Researcher: The target is a DNA binding domain-containing protein of the excisionase family, from Bacillota, and the sequence may be one domain of it. The binder is an 82-residue minibinder.

Target sequence: MNNKLICFLKELEYIKEYIPPEAFNDLVRKATALAEKDDRLLIASEAAKRLGVSRTTIWRWSKNQLLNFYQLPGGQIRIRESDLEDFIEKHRLISIFTDNGQQNPRQLLI

Starting binder sequence: GPEVFRLARRILRLFKDEPEDFFLVAVSIAFELIIIYFKVHPPHVPDEEIEELMDVLRDRVDDDELRRIERSFRERLRRAQQ

Predicted complex (target, then binder):
Amino acid sequence: MNNKLICFLKELEYIKEYIPPEAFNDLVRKATALAEKDDRLLIASEAAKRLGVSRTTIWRWSKNQLLNFYQLPGGQIRIRESDLEDFIEKHRLISIFTDNGQQNPRQLLI
Amino acid sequence: GPEVFRLARRILRLFKDEPEDFFLVAVSIAFELIIIYFKVHPPHVPDEEIEELMDVLRDRVDDDELRRIERSFRERLRRAQQ
């Protein structure tokens, strides 16, 4: 992990001057997240099952930047397990402080 | 070929022994790098560089998936230059 991250960031430095700074910073962020602690990547159905929602809801949350995801070259999405657990914990805390009448945690954040 | 394709291939080789999903995420990041580069530097994308990039993927995906990935990448690159 650490050695791959160091190498990846060194490779990205070669392109820094040739692309816009915001694009470079976004690539660095994605590379850093990819090379961090060894997390499982979940498919959308696994994430949906854990949250008790549909795959369509997972897709919607990801597109609205409520849930971090990665898109594969074929268009499929993957979700880091740690990102999903952070999302669950955030919504669980909100649900604890509000009425349990909510259908799912998503409505508490919107 | 252009330095951006060499960079992309080196990134992919760093992750070539990772689980397939992690490797494919690295592929997605490398593709994004190339697309951003040629959106800013539009003139020509060499076919042989794209072929060499796809060769790095060949051992990790079957031929049908590789063709779909290449077609999608070429389309995204073409659209980025419009």
């Amino acid at each position: 992990m650490n050695n791959k991250l160091i190498c990846f960031l060194k490779e990205l430095e070669y392109i820094k001057e040739y692309i816009p700074p915001e694009a470079f910073n976004d690539l660095v962020r994605k590379a850093t997240a990819l090379a961090e602690k060894d997390d499982r990547l979940l498919i959308a159905s696994e994430a949906a099952k854990r949250l008790g929602v549909s795959r369509t809801t997972i897709w919607r949350w990801s597109k609205n930047q409520l849930l971090n995801f990665y898109q594969l070259p074929g268009g499929q999405i993957r979700i880091r397990e740690s990102d999903l657990e952070d999302f669950i914990e955030k919504h669980r805390l909100i649900s604890i402080f509000t009425d349990n009448g909510q259908q799912n945690p998503r409505q508490l954040l919107i | 070929g252009p330095e951006v394709f060499r960079l992309a291939r080196r990134i992919l080789r760093l992750f070539k022994d990772e689980p397939e999903d992690f490797f494919l995420v690295a592929v997605s990041i490398a593709f994004e790098l190339i697309i951003i580069y040629f959106k800013v530097h539009p003139p020509h994308v060499p076919d042989e560089e794209i072929e060499e990039l796809m060769d790095v993927l060949r051992d990790r995906v079957d031929d049908d998936e590789l063709r779909r990935i290449e077609r999608s990448f070429r389309e995204r690159l073409r659209r980025a230059q419009q």

Where on the target does the binder sit?

Modeller: On a mostly greasy face. Target helices supply F8, L12, I15, L27, A31 and L34, with charged K4, E11, D26 and K30 among them. Beside these lie Y70 and L72 on strands, and P73 and G74 in a loop. The binder covers this with helices 1 and 2, plus one edge of helix 4. Everything said here about structure or binding is computed; none of it has been measured.

Researcher: Take L24T+I36V first, both in helix 2. L24 rests on target L72 and P73, and I36 on target I19, A23 and L27. What happens?

Modeller: The design is expected to be a weaker binder than the parent sequence, which stays as it was. The model settles on no reliable pose, so there are no new contacts to compare. Both swaps shrink a greasy side chain, and T24 is also more polar, which probably suits these oily patches less well.

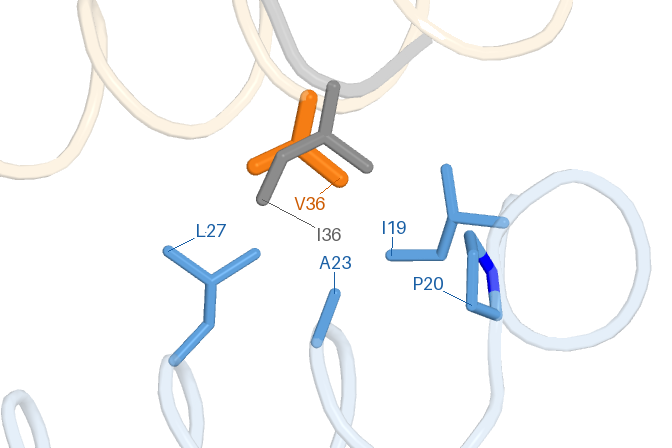
I36V, with the old side chain in gray, the new one in orange and target residues I19, P20, A23 and L27 in blue. Here and below, any dashes link polar atoms that lie close in one sampled model; some don't hold up in repeat predictions, and the text doesn't count them.

Researcher: Next is V25I+S72H. V25, in helix 2, touches target L34 and Y70. S72, in helix 4, only grazes target P73.

Modeller: Predicted affinity rises, and both swaps carry forward into the parent sequence. I25 keeps its two contacts and adds target L72. The H72 side chain hydrogen-bonds to the backbone of target P73 and also meets G74. Both new side chains are larger, which likely lets them reach more of the target, though the two effects can't be separated.

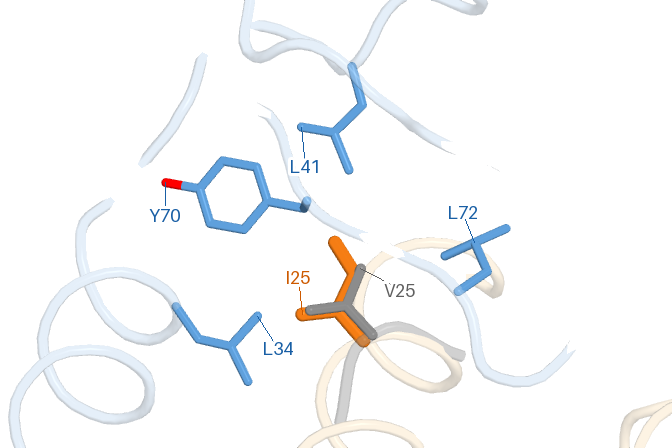
V25I beside target residues L34, L41, Y70 and L72.

Researcher: Now I11K+F15V+A26K. In helix 1, I11 contacts target F8 and E11, while F15 covers target K4, F8 and L34. A26, in helix 2, sits at the fringe of target L34.

Modeller: This one is predicted to bind much more weakly, so the parent sequence is unchanged. K11 does form a salt bridge with target E11, but binder R10 loses its own bridge to that same residue. V15 keeps only F8, and K26 lies against target L5 and F8. Valine is much smaller than phenylalanine, which may explain part of the loss.

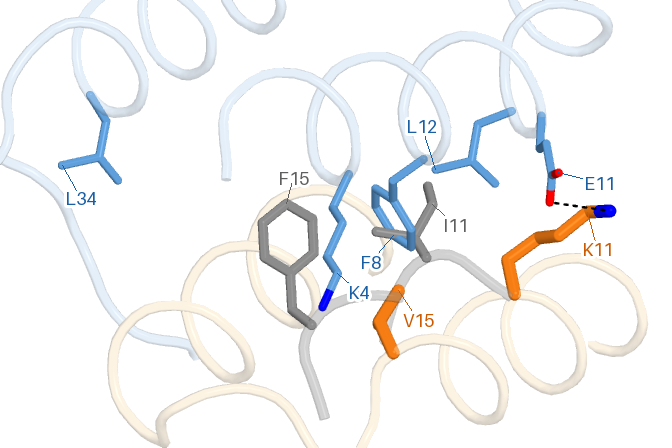
I11K and F15V near target residues K4, F8, E11, L12 and L34.

Researcher: What about an acid at the same helix 1 position, in I11D+D17E? D17 is in the loop after helix 1 and pairs with target K4.

Modeller: The modelled interface deteriorates badly, and the parent sequence stands. D11 still meets target F8 but no longer E11, and E17 finds no lasting partner on the target. A negative charge close to acidic E11 and greasy F8 is a likely handicap, although D17E may contribute too.

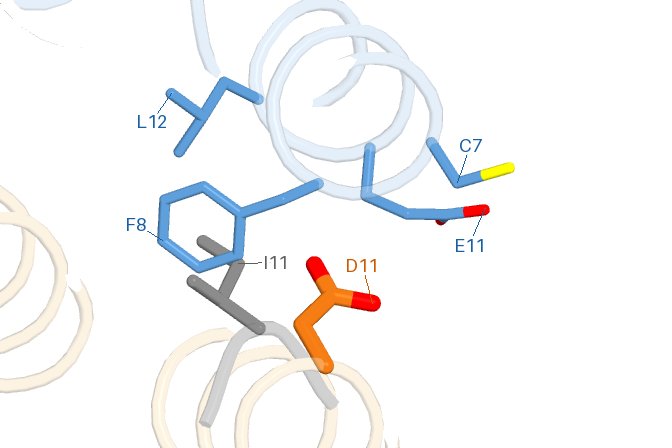
I11D near target residues C7, F8, E11 and L12.

Researcher: Then E18D+I29L. E18, in the same loop, makes a salt bridge with target K4. I29, in helix 2, touches target F8, K30 and L34.

Modeller: The pair is expected to hurt, so neither swap is kept. D18 does well on charge, bridging both target K4 and K37. L29, however, holds only K30, and binder D17 loses its bridge to K4. The lost greasy contact at position 29 may outweigh what D18 offers, but the design doesn't isolate it.

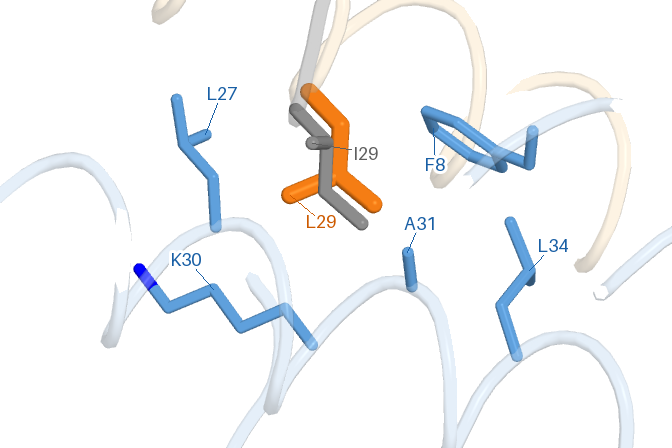
I29L near target residues F8, L27, K30, A31 and L34.

Researcher: Consider L7I+S28G+I69S. L7, in helix 1, meets target E11, Y14 and I15. The S28 side chain, in helix 2, hydrogen-bonds to the backbone of target Q71 and touches P73. I69, in helix 4, also rests on P73.

Modeller: Predicted affinity goes up, and all three swaps join the parent sequence. The contacts don't obviously say why. I7 keeps only E11, G28 is left with a faint touch, and S69 still meets P73. Elsewhere, I25 gains target L41 and H72 gains G75, but binder D21 loses a salt bridge with target R78. No single swap can be credited.

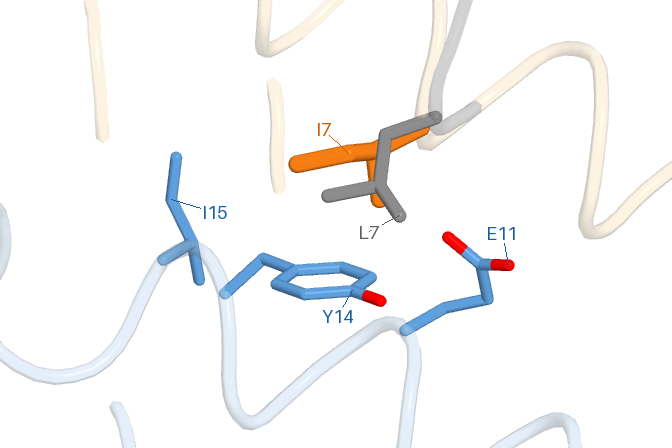
L7I near target residues E11, Y14 and I15.

Researcher: Does an aromatic fit at that position? The design is I7Y+R68L. I7 now touches target E11, and R68, in helix 4, touches target G74.

Modeller: The design is predicted to be a far weaker binder, and the parent sequence is retained. Y7 reaches target Y14 and I15 but gives up E11, while L68 still meets G74. Binder V4 and F37's predecessor, Y37, both lose I15. Tyrosine's bulk may crowd its neighbours here, though R68L also removes a positive charge.

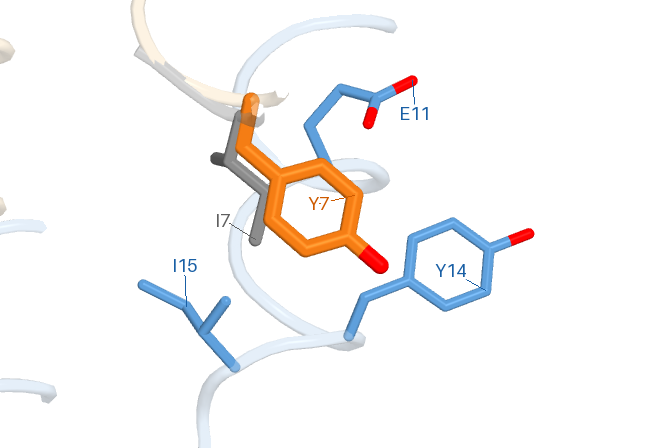
I7Y near target residues E11, Y14 and I15.

Researcher: Next, V4K+H41I. V4, near the start of helix 1, sits on target I15. H41, in the loop after helix 2, touches target Y18, and its side chain hydrogen-bonds to that residue's backbone.

Modeller: Expect a much weaker binder; the parent sequence holds its place. The new lysine at binder position 4 has no steady partner, and I41 has only a faint touch on Y18. Isoleucine's side chain cannot hydrogen-bond, so that link is gone, and a charged lysine is a poor match for greasy I15. Either could matter.

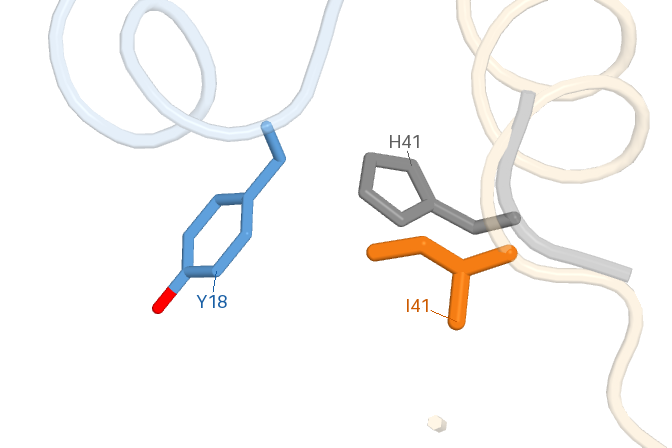
H41I near target residue Y18.

Researcher: And F15K+F22Y? F15 lies on target F8 and L34. F22, at the start of helix 2, touches target L34 and K37.

Modeller: Predicted affinity falls, and the parent sequence stays. Y22 looks good in isolation: it meets target L34 and L41, and its side chain hydrogen-bonds to the backbone of D39. K15, by contrast, is left with a faint brush against target K4. Swapping a greasy ring for a positive charge beside another lysine is the likelier problem.

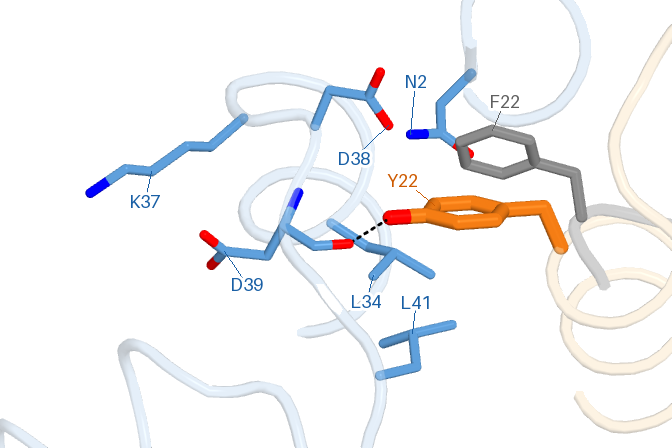
F22Y near target residues N2, L34, K37, D38, D39 and L41.

Researcher: Now F15D+E18S+I25V. F15 still covers target F8 and L34, E18 bridges target K4 and K37, and I25 rests on target L34, L41 and Y70.

Modeller: This design is expected to bind far more weakly, leaving the parent sequence in place. The model commits to no pose, so the new contacts are unknown. D15 would put a charge where the target is greasy, and S18 removes the charge that faces two lysines. Both are plausible causes, and I25V trims a contact as well.

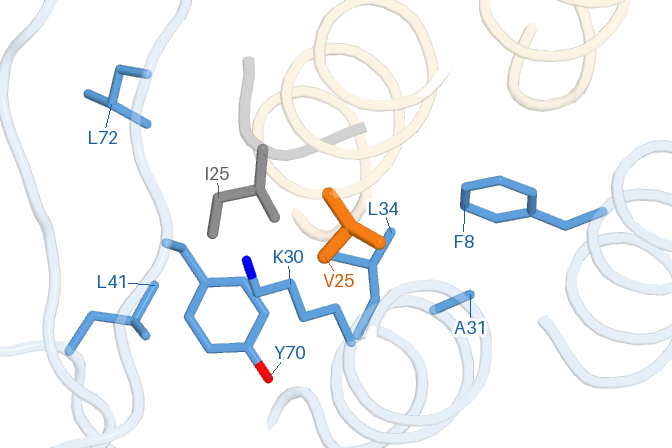
I25V, laid onto the earlier design's pose, near target residues F8, K30, A31, L34, L41, Y70 and L72.

Researcher: Try F22Q+Y37F, both in helix 2. F22 touches target L34 and K37; Y37 touches target I15 and Y18.

Modeller: The modelled interface improves, and both swaps enter the parent sequence. Yet the contacts get sparser: Q22 keeps L34, F37 keeps Y18, and binder D17 loses its bridge to target K4. The listed contacts therefore don't explain the gain. F37 does lose a polar hydroxyl on a greasy surface, which may help.

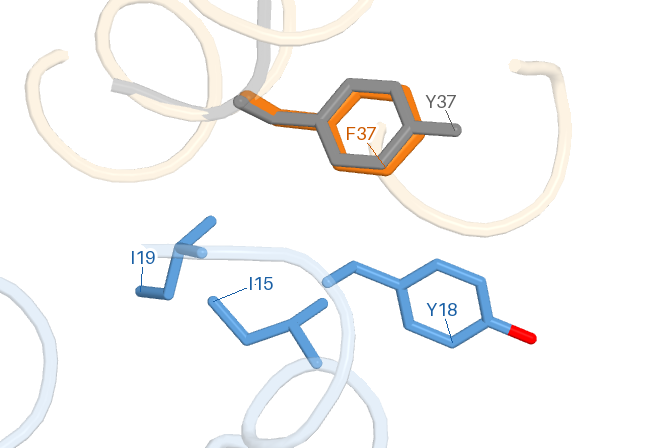
Y37F near target residues I15, Y18 and I19.

Researcher: What about F31W+E32L, also in helix 2? F31 rests on target P73. E32 touches target L27 and bridges K30, though it also sits near the like charge of D26.

Modeller: Predicted affinity drops sharply, so the parent sequence is kept. Again there is no dependable pose to read. E32L removes the charge that pairs with K30, and W31 is a bulkier ring than the one it replaces. Either change could be responsible.

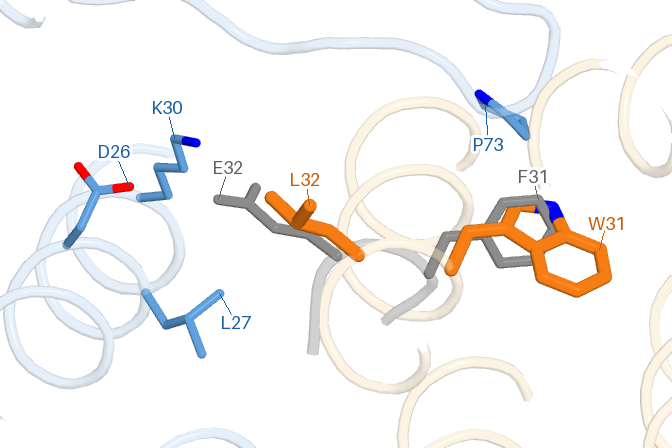
F31W and E32L, laid onto the earlier design's pose, near target residues D26, L27, K30 and P73.

Researcher: Then P2L+D21E+L33I. P2, in helix 1, and D21, in helix 2, have no steady contact with the target. L33, in helix 2, sits on target I15.

Modeller: Predicted affinity barely moves, and the parent sequence remains. I33 touches target L12 and L27 as well as I15, E21 meets L41, and L2 still touches nothing. Leucine and isoleucine are equally greasy and similar in size, which may be why so little changes.

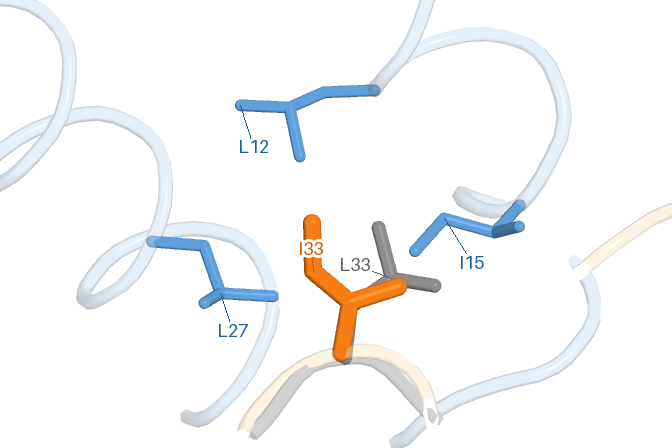
L33I near target residues L12, I15 and L27.

Researcher: Do swaps away from the interface matter? V56D+D59K+Q81E changes two residues in helix 3 and one in helix 4, none touching the target.

Modeller: The design is predicted to bind more weakly, so the parent sequence stands. The new residues don't touch the target either. Around them, binder L14 loses its backbone hydrogen bond to target K4 and L24 loses P73, while D21 regains its bridge to R78. The direct contacts of the swapped residues can't explain the result.

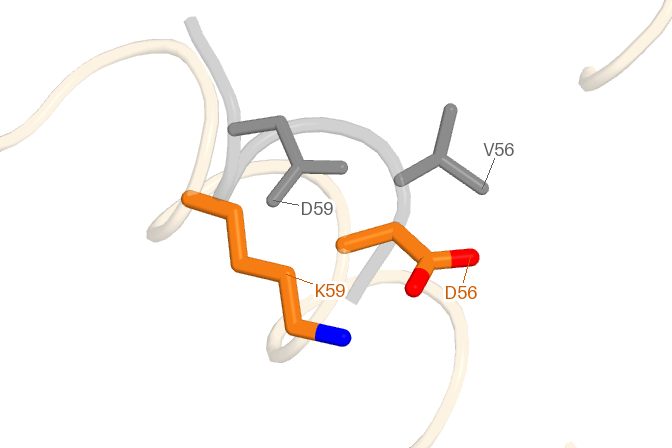
V56D and D59K, with no target residue close enough to be drawn.

Researcher: Consider I11S+I25L. I11 touches target F8 and E11, and I25 touches target L34, L41 and Y70.

Modeller: It is expected to be a weaker binder, and neither swap is kept. L25 holds the same three target residues, while S11 keeps F8 but loses E11. The small, polar serine looks the likelier cause, though the pair was only modelled together.

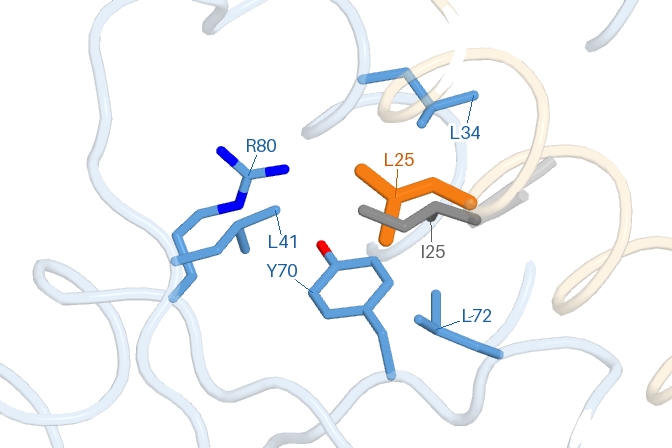
I25L near target residues L34, L41, Y70, L72 and R80.

Researcher: Take L33I again, now with E49D in helix 3. L33 sits on target I15, and E49 touches nothing on the target.

Modeller: Predicted affinity is about level with the parent sequence, which remains. I33 again spreads over target L12, I15 and L27, and D49 stays clear of the target. D49 keeps the same charge as E49, so a small effect is unsurprising.

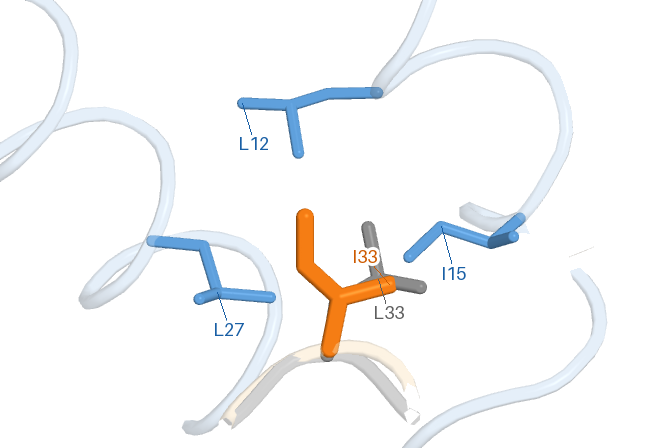
L33I, from the design with E49D, near target residues L12, I15 and L27.

Researcher: And L33I+L77I? L77 is in helix 4, without a target contact, and L33 still rests on I15.

Modeller: There is no clear difference in predicted binding, so the parent sequence stays. I33 makes the same three contacts, and I77 makes none. Both swaps trade one greasy side chain for another of like size, which probably accounts for the quiet result.

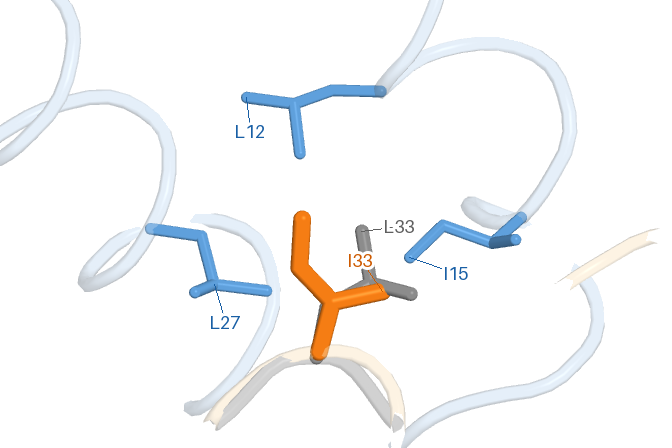
L33I, from the design with L77I, near target residues L12, I15 and L27.

Researcher: What if both positions lose their bulk, as in F31S+L33G? F31 covers target P73, and L33 covers I15.

Modeller: The design is predicted to be a far weaker binder; the parent sequence is untouched. No trustworthy pose emerges. Two greasy side chains vanish from the middle of helix 2, leaving little to cover P73 and I15, a probable reason for the drop.

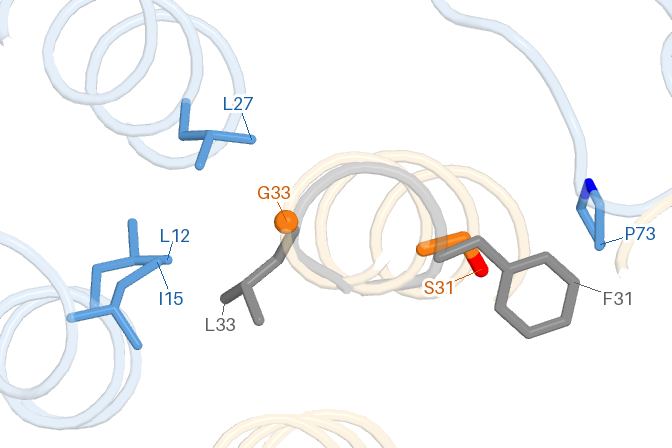
F31S and L33G, laid onto the earlier design's pose, near target residues L12, I15, L27 and P73.

Researcher: Now L14M+H72L. L14, in helix 1, touches target C7 and F8, and its backbone hydrogen-bonds to K4. H72 touches target G74 and G75.

Modeller: Predicted affinity falls a long way, and the parent sequence is kept. M14 preserves every contact of L14, including the backbone bond. L72 keeps G74 but not G75, and binder R76 loses a hydrogen bond to target Q71. Losing the polar histidine may count, but these changes seem too modest to explain so large a drop.

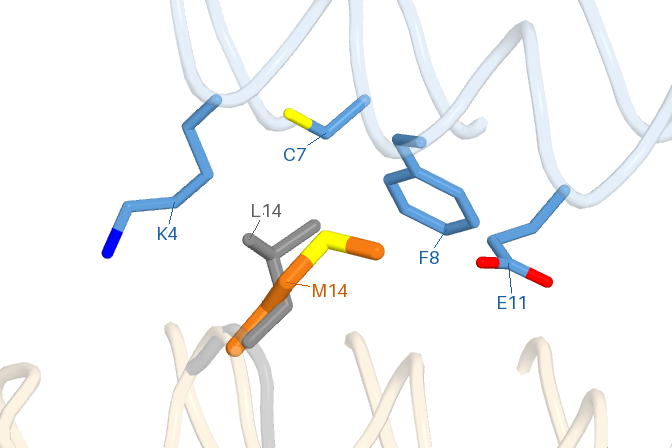
L14M near target residues K4, C7, F8 and E11.

Researcher: Which design stands as the overall best?

Modeller: The parent sequence formed by F22Q+Y37F. Relative to the start it carries L7I, F22Q, V25I, S28G, Y37F, I69S and S72H, and it is predicted to bind far more tightly than the starting design.

Final binder sequence: GPEVFRIARRILRLFKDEPEDQFLIAVGIAFELIIIFFKVHPPHVPDEEIEELMDVLRDRVDDDELRRSERHFRERLRRAQQ

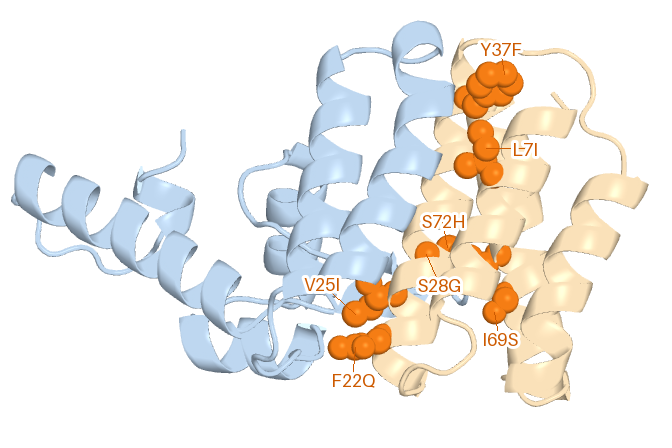
The whole final complex, with the target in pale blue, the binder in pale orange and the side chains that differ from the start as orange spheres.

Researcher: So what does this target want from a binder?

Modeller: The predictions favor a greasy core with a few well-placed polar groups. In helix 1, that means I11, L14 and F15 against target F8 and its neighbours. K, D and S at position 11, and V, K and D at position 15, all appear in designs that rank lower, though always alongside other swaps.

Researcher: And helix 2?

Modeller: L24, I25, I29, F31, L33 and I36 carry the greasy contacts with the target's helices and P73. Position 33 accepts L or I about equally, while G appears only in a much weaker design. I25 arrives in a favorable pair, and neither V nor L there features in a later improvement. Q22 and F37 arrive together in another improvement, so neither can claim it alone.

Researcher: Where do charge and polarity belong?

Modeller: The predictions favor an acid at 18 facing target K4, E32 facing K30, and R10 facing E11. H41 and H72 look worth keeping at the edges, on joint evidence. The D17 bridge to K4 seems dispensable, since the best design lacks it.

Researcher: What should a designer avoid?

Modeller: Putting charge or small polar groups into the greasy core, adding bulk at position 7, and assuming that residues far from the target are free to change. Counting contacts is not enough either: two of the improvements lose several. Most swaps were modelled in groups, so these are leanings, not rules.